# Fitting an antibody Fv to a DUF2442 protein

The target, a DUF2442 domain-containing protein from Bacteroidales: MLKVTDVEYMGDYSLLCQFSDGKKKYVNLEPLLKYPMFAELKDKSLFTQFGLDGTIFWANGADIAPEFLYDKGTDYPPIAASLACSQGDCPPVSMQGRPQCF

The starting Fv: VH: QVQLKESGPGILQPSQTLSLTCSFSGFSPYLLIMLVSWIRQPSGKGLEWLAHISPTDRKRYNPSLKSRLKISKDTSNNQVFLKITSVDTADTATYYCVQQLVDYWGQGTSVTVSS VL: DIVLTQSPGSLAVSLGQRATISCRASESVSSSTVSLLHWYQQKPGQPPKLLIYRASDRFSGIPDRFSGSGSRTDFTLTINPVEADDVATYYCQQSKNYPRTFGAGTKLEIK

Backbone model:
Amino acid sequence: MLKVTDVEYMGDYSLLCQFSDGKKKYVNLEPLLKYPMFAELKDKSLFTQFGLDGTIFWANGADIAPEFLYDKGTDYPPIAASLACSQGDCPPVSMQGRPQCF
Amino acid sequence: QVQLKESGPGILQPSQTLSLTCSFSGFSPYLLIMLVSWIRQPSGKGLEWLAHISPTDRKRYNPSLKSRLKISKDTSNNQVFLKITSVDTADTATYYCVQQLVDYWGQGTSVTVSS
Amino acid sequence: DIVLTQSPGSLAVSLGQRATISCRASESVSSSTVSLLHWYQQKPGQPPKLLIYRASDRFSGIPDRFSGSGSRTDFTLTINPVEADDVATYYCQQSKNYPRTFGAGTKLEIK
């Protein structure tokens, strides 16, 4: 069963979610704010007061099934960068020492 | 299209258990983020929120009905259930299930508790 | 429980005129930047329909003649201009605290 095992607030309405399969996904929840139930979380003092118990949840009764976060999230780091580095095709290291997959 | 339909016994007697079913159909992505609520309305009166259930089975109840309420769901069949134990005539009302993502209400099911 | 007091209980308004419906909460239904107060319309024989959420945001498909305002404890629904299709009972509802509660309703009629 897919679970959210860790969550880090990334600013605005974005979260970095870690899942029970070991993957991390960057999830922007701002598109949900158009729905009345999630629109209450437009107040960032409410949005940042999420809990974690197998998934993220809020005091207003909203929660999100882990599968939704997994399907809508983007891989972290990006898969294209990861594949290039694993095959030895990493671009030159930037002045900051991080690989830059383009 | 999302549709919600309530079903229930119509008429029951005091002390019995009221069992209600909300059946819904529609596109599945909303099932993972939507909250389902039960709300009732006695004839000619206002609305009373009873309970809600989240996509991950988190539940809240109106404390005015104390422990008489039980909400549950069957995700594989797109159903949400409400049980009210030990009913009396004050439980006579139209009962609505409400999808709380885009605020879609079923047509309601009439329940009469007669002695 | 947060008690929502609506006024008036009923009103009659001529077509094309303005209707104003008040909802007062027994305690604040606002957080720092949002008000958790919503407005519903219920026509005879139908379930309620969401008009306004977060005090002033129109729900999808709701015409501009419906507007909401207010904060904390005092809220207003305005219908301007009133049309024949607006004959209904209007309810305010708060989602700040559990249990969720509704006002007793305001019945709008055309005179």

The site combines a hydrophobic stretch from Tyr35 to Ala39, the nearby acids Glu40 and Asp43, and a segment from Asp53 to Phe68. Antibody residues are marked HC (heavy chain) or LC (light chain) and numbered sequentially along each chain; unmarked residues are the target's.

All structures and binding effects here are computed, not measured. Each candidate is compared with the parent sequence, the best design so far.

## Around Tyr35 and Phe38

What is the expected effect of HC Leu101Val? It should enhance binding. In CDR-H3, leucine lies against Tyr35 and Phe38, while valine keeps only Tyr35, so the contacts do not explain the gain. This candidate becomes the parent sequence.

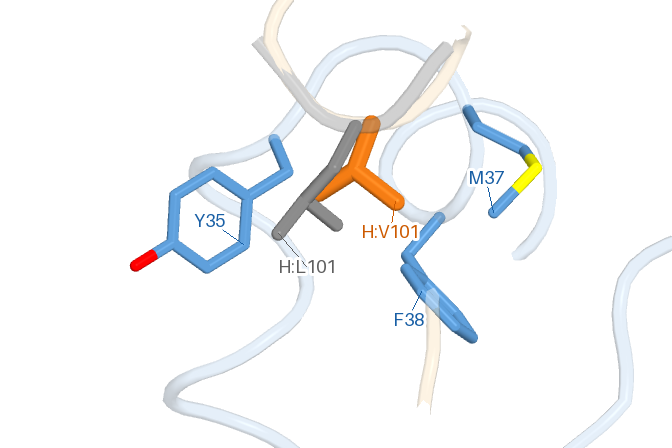
HC Leu101Val beside Tyr35, Met37 and Phe38, with the old side chain gray, the new one orange and target residues blue. Dashes in these pictures mark polar contacts in a single prediction; a bond that most other predictions lack is treated as absent in the text.

With HC Ile33Val, Pro55Ser and Val101Leu plus LC Thr33Asp, does predicted binding drop? Yes, steeply, and no reliable complex emerges. Shortening HC Ile33 may loosen its fit against Phe38, Ile64 and Phe68. LC Thr33Asp also puts an acid in place of a hydrogen-bond partner of Asp43, inviting repulsion.

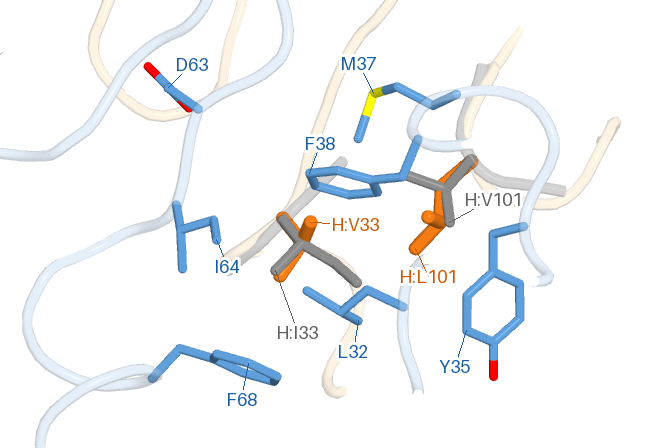
HC Ile33Val and Val101Leu near Tyr35, Phe38, Ile64 and Phe68.

## Across the CDR-H1 and CDR-L1 contacts

Do HC Leu32Phe, Leu35Ser and Arg58Lys with LC Ser32Asn improve or worsen modelled binding? They worsen it greatly, leaving the Fv's placement uncertain. The changes add bulk beside Ala65 and Phe68, remove a hydrophobic partner of Met37, and alter residues that bond to Asp53 and Asp43. Any could be responsible.

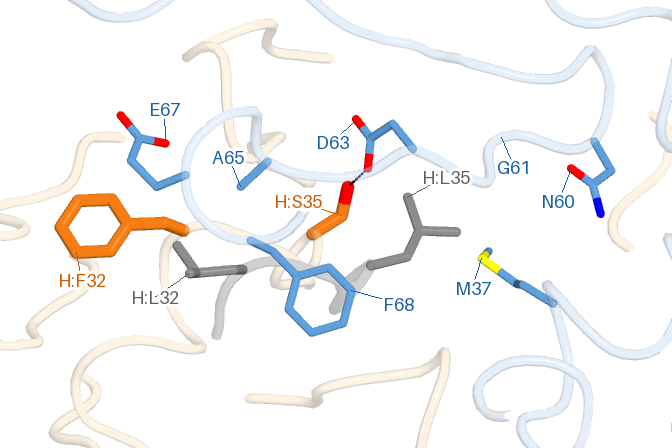
HC Leu32Phe and Leu35Ser near Met37, Ala65 and Phe68.

How do HC Tyr30Leu and Ile33His with LC Ser32Asn and Ser95Asn change binding? They are predicted to erode it severely, with no dependable docking. A polar histidine may suit HC Ile33's hydrophobic surroundings poorly, and the asparagines may not reproduce the serines' hydrogen bonds to Asp43 and Glu40.

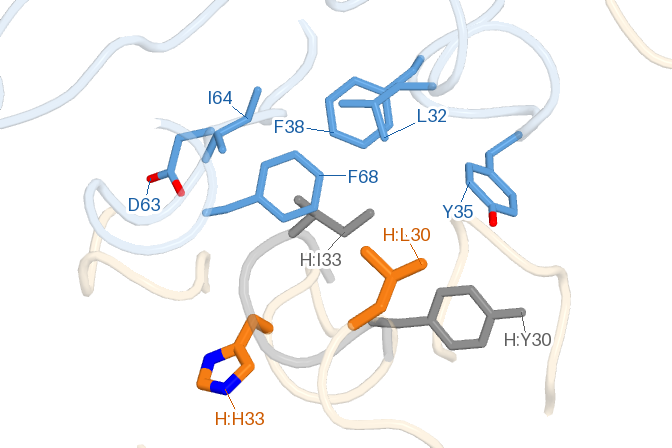
HC Ile33His and Tyr30Leu overlaid on the parent's pose, near Tyr35, Phe38 and Phe68.

Does HC Tyr30Lys with LC Ser32Val favour binding or disfavour it? The prediction strongly disfavours it and gives no trustworthy arrangement. The HC change removes a ring resting on Tyr35, and the LC change removes a hydroxyl bonded to Asp43. Valine cannot replace that side-chain bond.

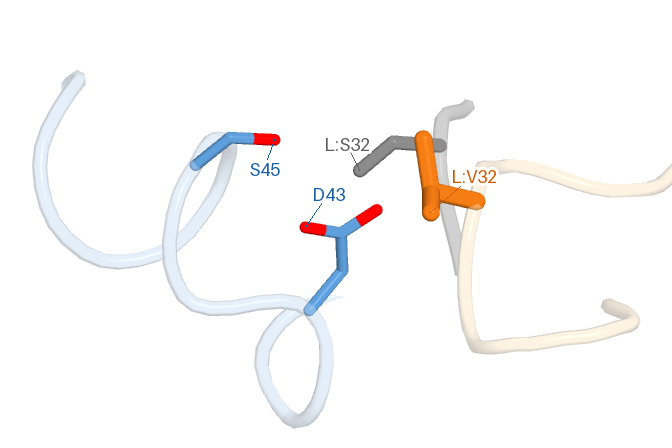
LC Ser32Val beside Asp43 and Ser45.

## The segment from Asp53 to Phe68

What should we expect from HC Pro55Ile and Arg58Tyr with LC Tyr98Thr and Arg100Ser? Much weaker binding, and the complex is no longer predicted with confidence. Tyrosine cannot make HC Arg58's salt bridge to Asp53, and the shorter CDR-L3 side chains probably cannot reach the backbone around Asn60.

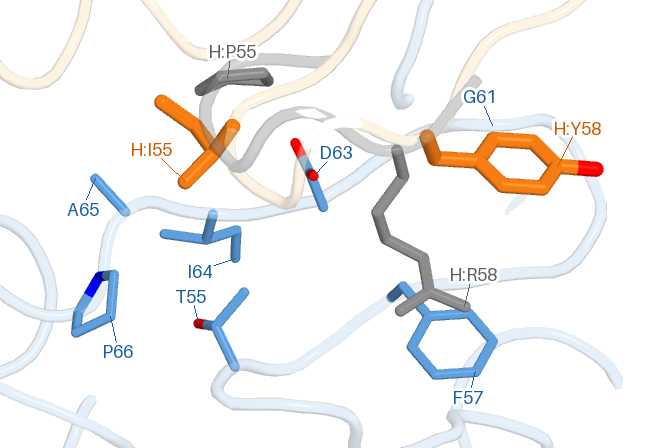
HC Arg58Tyr and Pro55Ile near Phe57, Asp63 and Ala65.

Does computed binding drop with LC Val34Thr and Tyr98Phe? No, it climbs. LC Phe98 rests against Asn60, giving up the tyrosine's hydrogen bonds to the backbone of Ala59, Asn60 and Gly61. LC Thr34 only grazes Asp43, which the valine lay against, and LC Thr33 loses a bond to that acid. These losses leave the gain unexplained. Both changes enter the parent sequence.

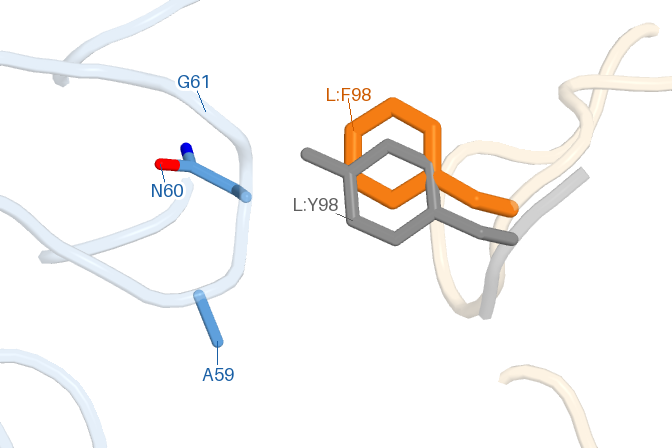
LC Tyr98Phe beside Ala59, Asn60 and Gly61.

Do HC Pro29Glu, Leu32Gly, Leu35Val and Pro55Ala improve or worsen binding? They are predicted to improve it. HC Gly32 sheds the leucine's packing but keeps its backbone bond to Ala65. HC Val35 still meets Met37, and HC Glu29, like the proline, only brushes Phe68. HC Ala55 has the backbone NH that proline lacks, and bonds to Asp63.

Further hydrogen bonds join the HC Thr56 backbone to Asp63, the HC Val101 backbone to Met37, and LC Thr33 to Asp43. Smaller side chains may let the loops settle closer, though no single change can be credited. All four carry forward.

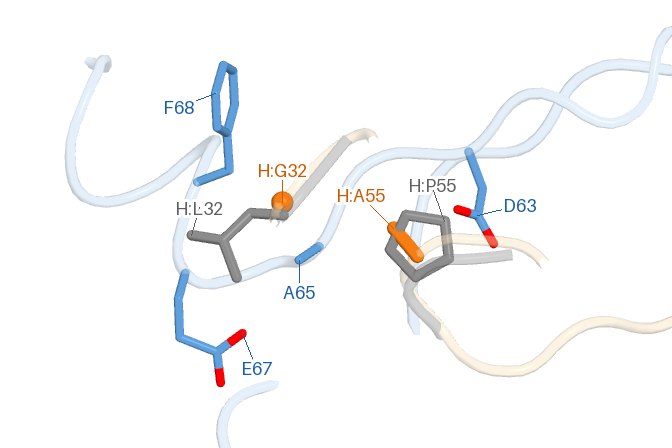
HC Leu32Gly and Pro55Ala near Asp63, Ala65 and Phe68.

How does HC Thr56Leu change binding? The prediction leaves it essentially as is. Leucine loses the hydroxyl bond to Asp63 but keeps the backbone bond and extends its packing to Pro66, perhaps an even trade. The parent sequence keeps threonine.

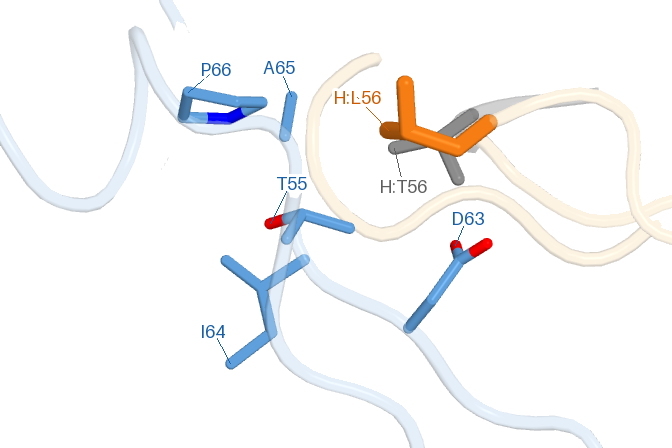
HC Thr56Leu near Thr55, Asp63, Ala65 and Pro66.

## The acidic residues and their hydrophobic neighbours

Does HC Ser54Lys with LC Thr34Asn favour binding? No, it heavily disfavours it in the model. The lysine trades serine's hydrogen bond to Asp63 for one to the Gly61 backbone, while HC Ala55 and Thr56 lose their backbone bonds to Asp63. LC Asn34 keeps contact with Leu46 and gains a bond to the Glu40 backbone. Lysine's bulk may unsettle CDR-H2, although neither change is tested alone.

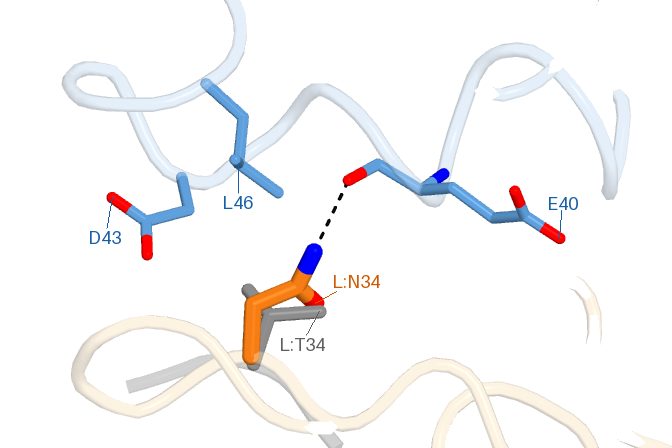
LC Thr34Asn near Glu40, Asp43 and Leu46.

What is the expected effect of HC Ile33Asn, His52Tyr and Arg58Met with LC Phe98Tyr? Binding should diminish sharply, and no convincing complex forms. HC Ile33 now touches Leu32, Tyr35, Phe38, Ile64 and Phe68, a greasy setting for asparagine. Methionine also lacks the charge to pair with Asp53. Both are plausible causes.

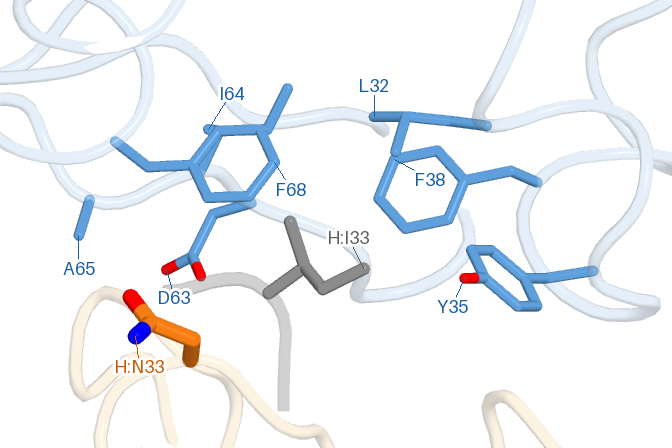
HC Ile33Asn overlaid on the parent's pose, among Leu32, Tyr35, Phe38, Ile64 and Phe68.

Does predicted binding drop with HC Tyr30Arg? No, it holds about steady, and the parent sequence stands. Arginine only skims Tyr35, and HC Val101 loses its packing on Met37. The ring thus seems dispensable, which shifts suspicion for the earlier HC Tyr30Lys candidate toward its other change, LC Ser32Val.

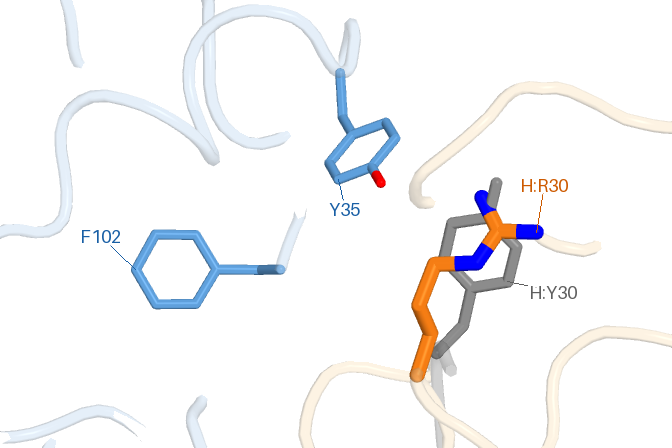
HC Tyr30Arg with the target's Tyr35 and Phe102.

Do HC Gly32Asn, Ile33Asp and Thr56Val with LC Phe59Met improve or worsen modelled binding? They worsen it greatly. HC Asn32 and Asp33 make no stable contact, so the Ala65 backbone bond and the isoleucine's packing both vanish. HC Val56 loses Asp63, while LC Met59 still meets Pro36. The cost of burying a charge at HC 33 may displace CDR-H1.

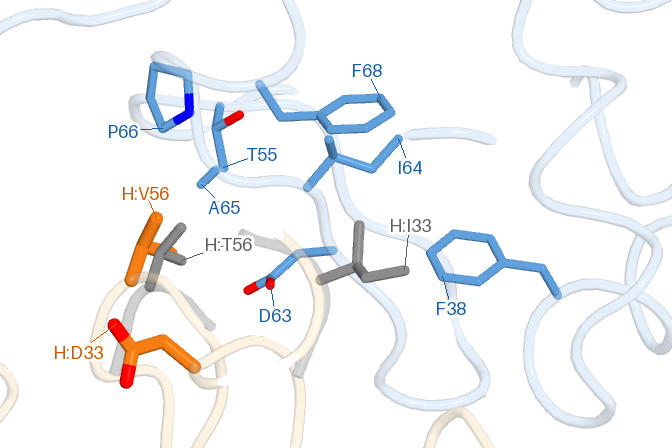
HC Thr56Val and Ile33Asp near Phe38, Thr55, Asp63 and Phe68.

How do HC His52Gln and Thr56His change binding? They leave it roughly unchanged in the prediction. HC 52 stays at the fringe of Asn60 and Gly61. HC His56, like the earlier leucine, reaches Pro66 and retains the backbone bond to Asp63, suggesting that this bond matters more than the hydroxyl. Neither change is kept.

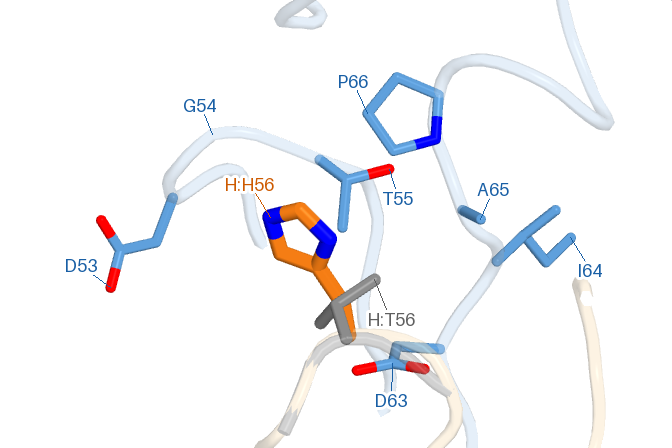
HC Thr56His near Thr55, Asp63 and Pro66.

Does HC Tyr30Leu with LC Ser31Val, Arg54Phe and Ser95Gly favour binding or disfavour it? Neither, the prediction suggests. HC Leu30 still meets Tyr35, and LC Val31 still meets Leu46. LC Phe54 forfeits a hydrogen bond to the Ala39 backbone but removes a positive charge near Lys42. LC Gly95 loses the bond to Glu40, and LC Thr33 loses its bonds to Asp43. Relief of repulsion may offset these losses. The parent sequence stands.

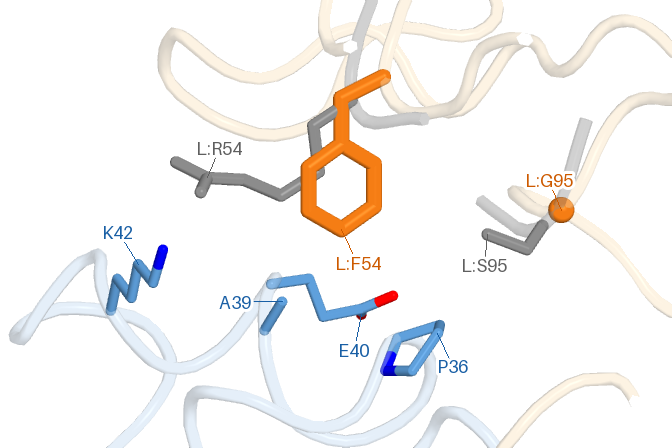
LC Arg54Phe and Ser95Gly near Ala39, Glu40 and Lys42.

## The interface as a whole

The best design carries HC Pro29Glu, Leu32Gly, Leu35Val, Pro55Ala and Leu101Val with LC Val34Thr and Tyr98Phe. It is predicted to bind far better than the starting Fv, through a confidently modelled interface.

Its sequence: VH: QVQLKESGPGILQPSQTLSLTCSFSGFSEYLGIMVVSWIRQPSGKGLEWLAHISATDRKRYNPSLKSRLKISKDTSNNQVFLKITSVDTADTATYYCVQQVVDYWGQGTSVTVSS VL: DIVLTQSPGSLAVSLGQRATISCRASESVSSSTTSLLHWYQQKPGQPPKLLIYRASDRFSGIPDRFSGSGSRTDFTLTINPVEADDVATYYCQQSKNFPRTFGAGTKLEIK

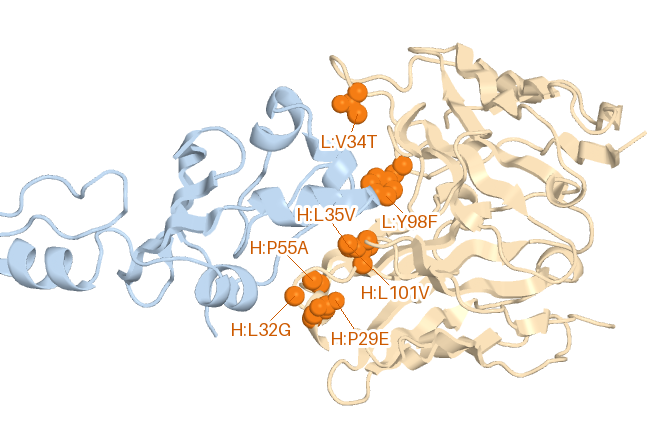
The final complex, with the target pale blue, the Fv pale orange and side chains that differ from the start as orange spheres.

The predictions favour isoleucine at HC 33 in the hydrophobic cluster around Phe38, arginine at HC 58 opposite Asp53, and serine at LC 32 against Asp43. Every candidate replacing one of these fares much worse, though always alongside other changes.

They also favour compact residues that accommodate backbone hydrogen bonds: HC Gly32 to Ala65, HC Val101 to Met37, and HC Ala55 and Thr56 to Asp63, supported by the HC Ser54 hydroxyl. Phenylalanine at LC 98 appears sufficient against Asn60, while HC 30 and HC 56 tolerate some variety.

The predictions argue against polar or charged residues at HC 33, bulk at HC 54, an uncharged residue at HC 58, and an acid facing Asp43.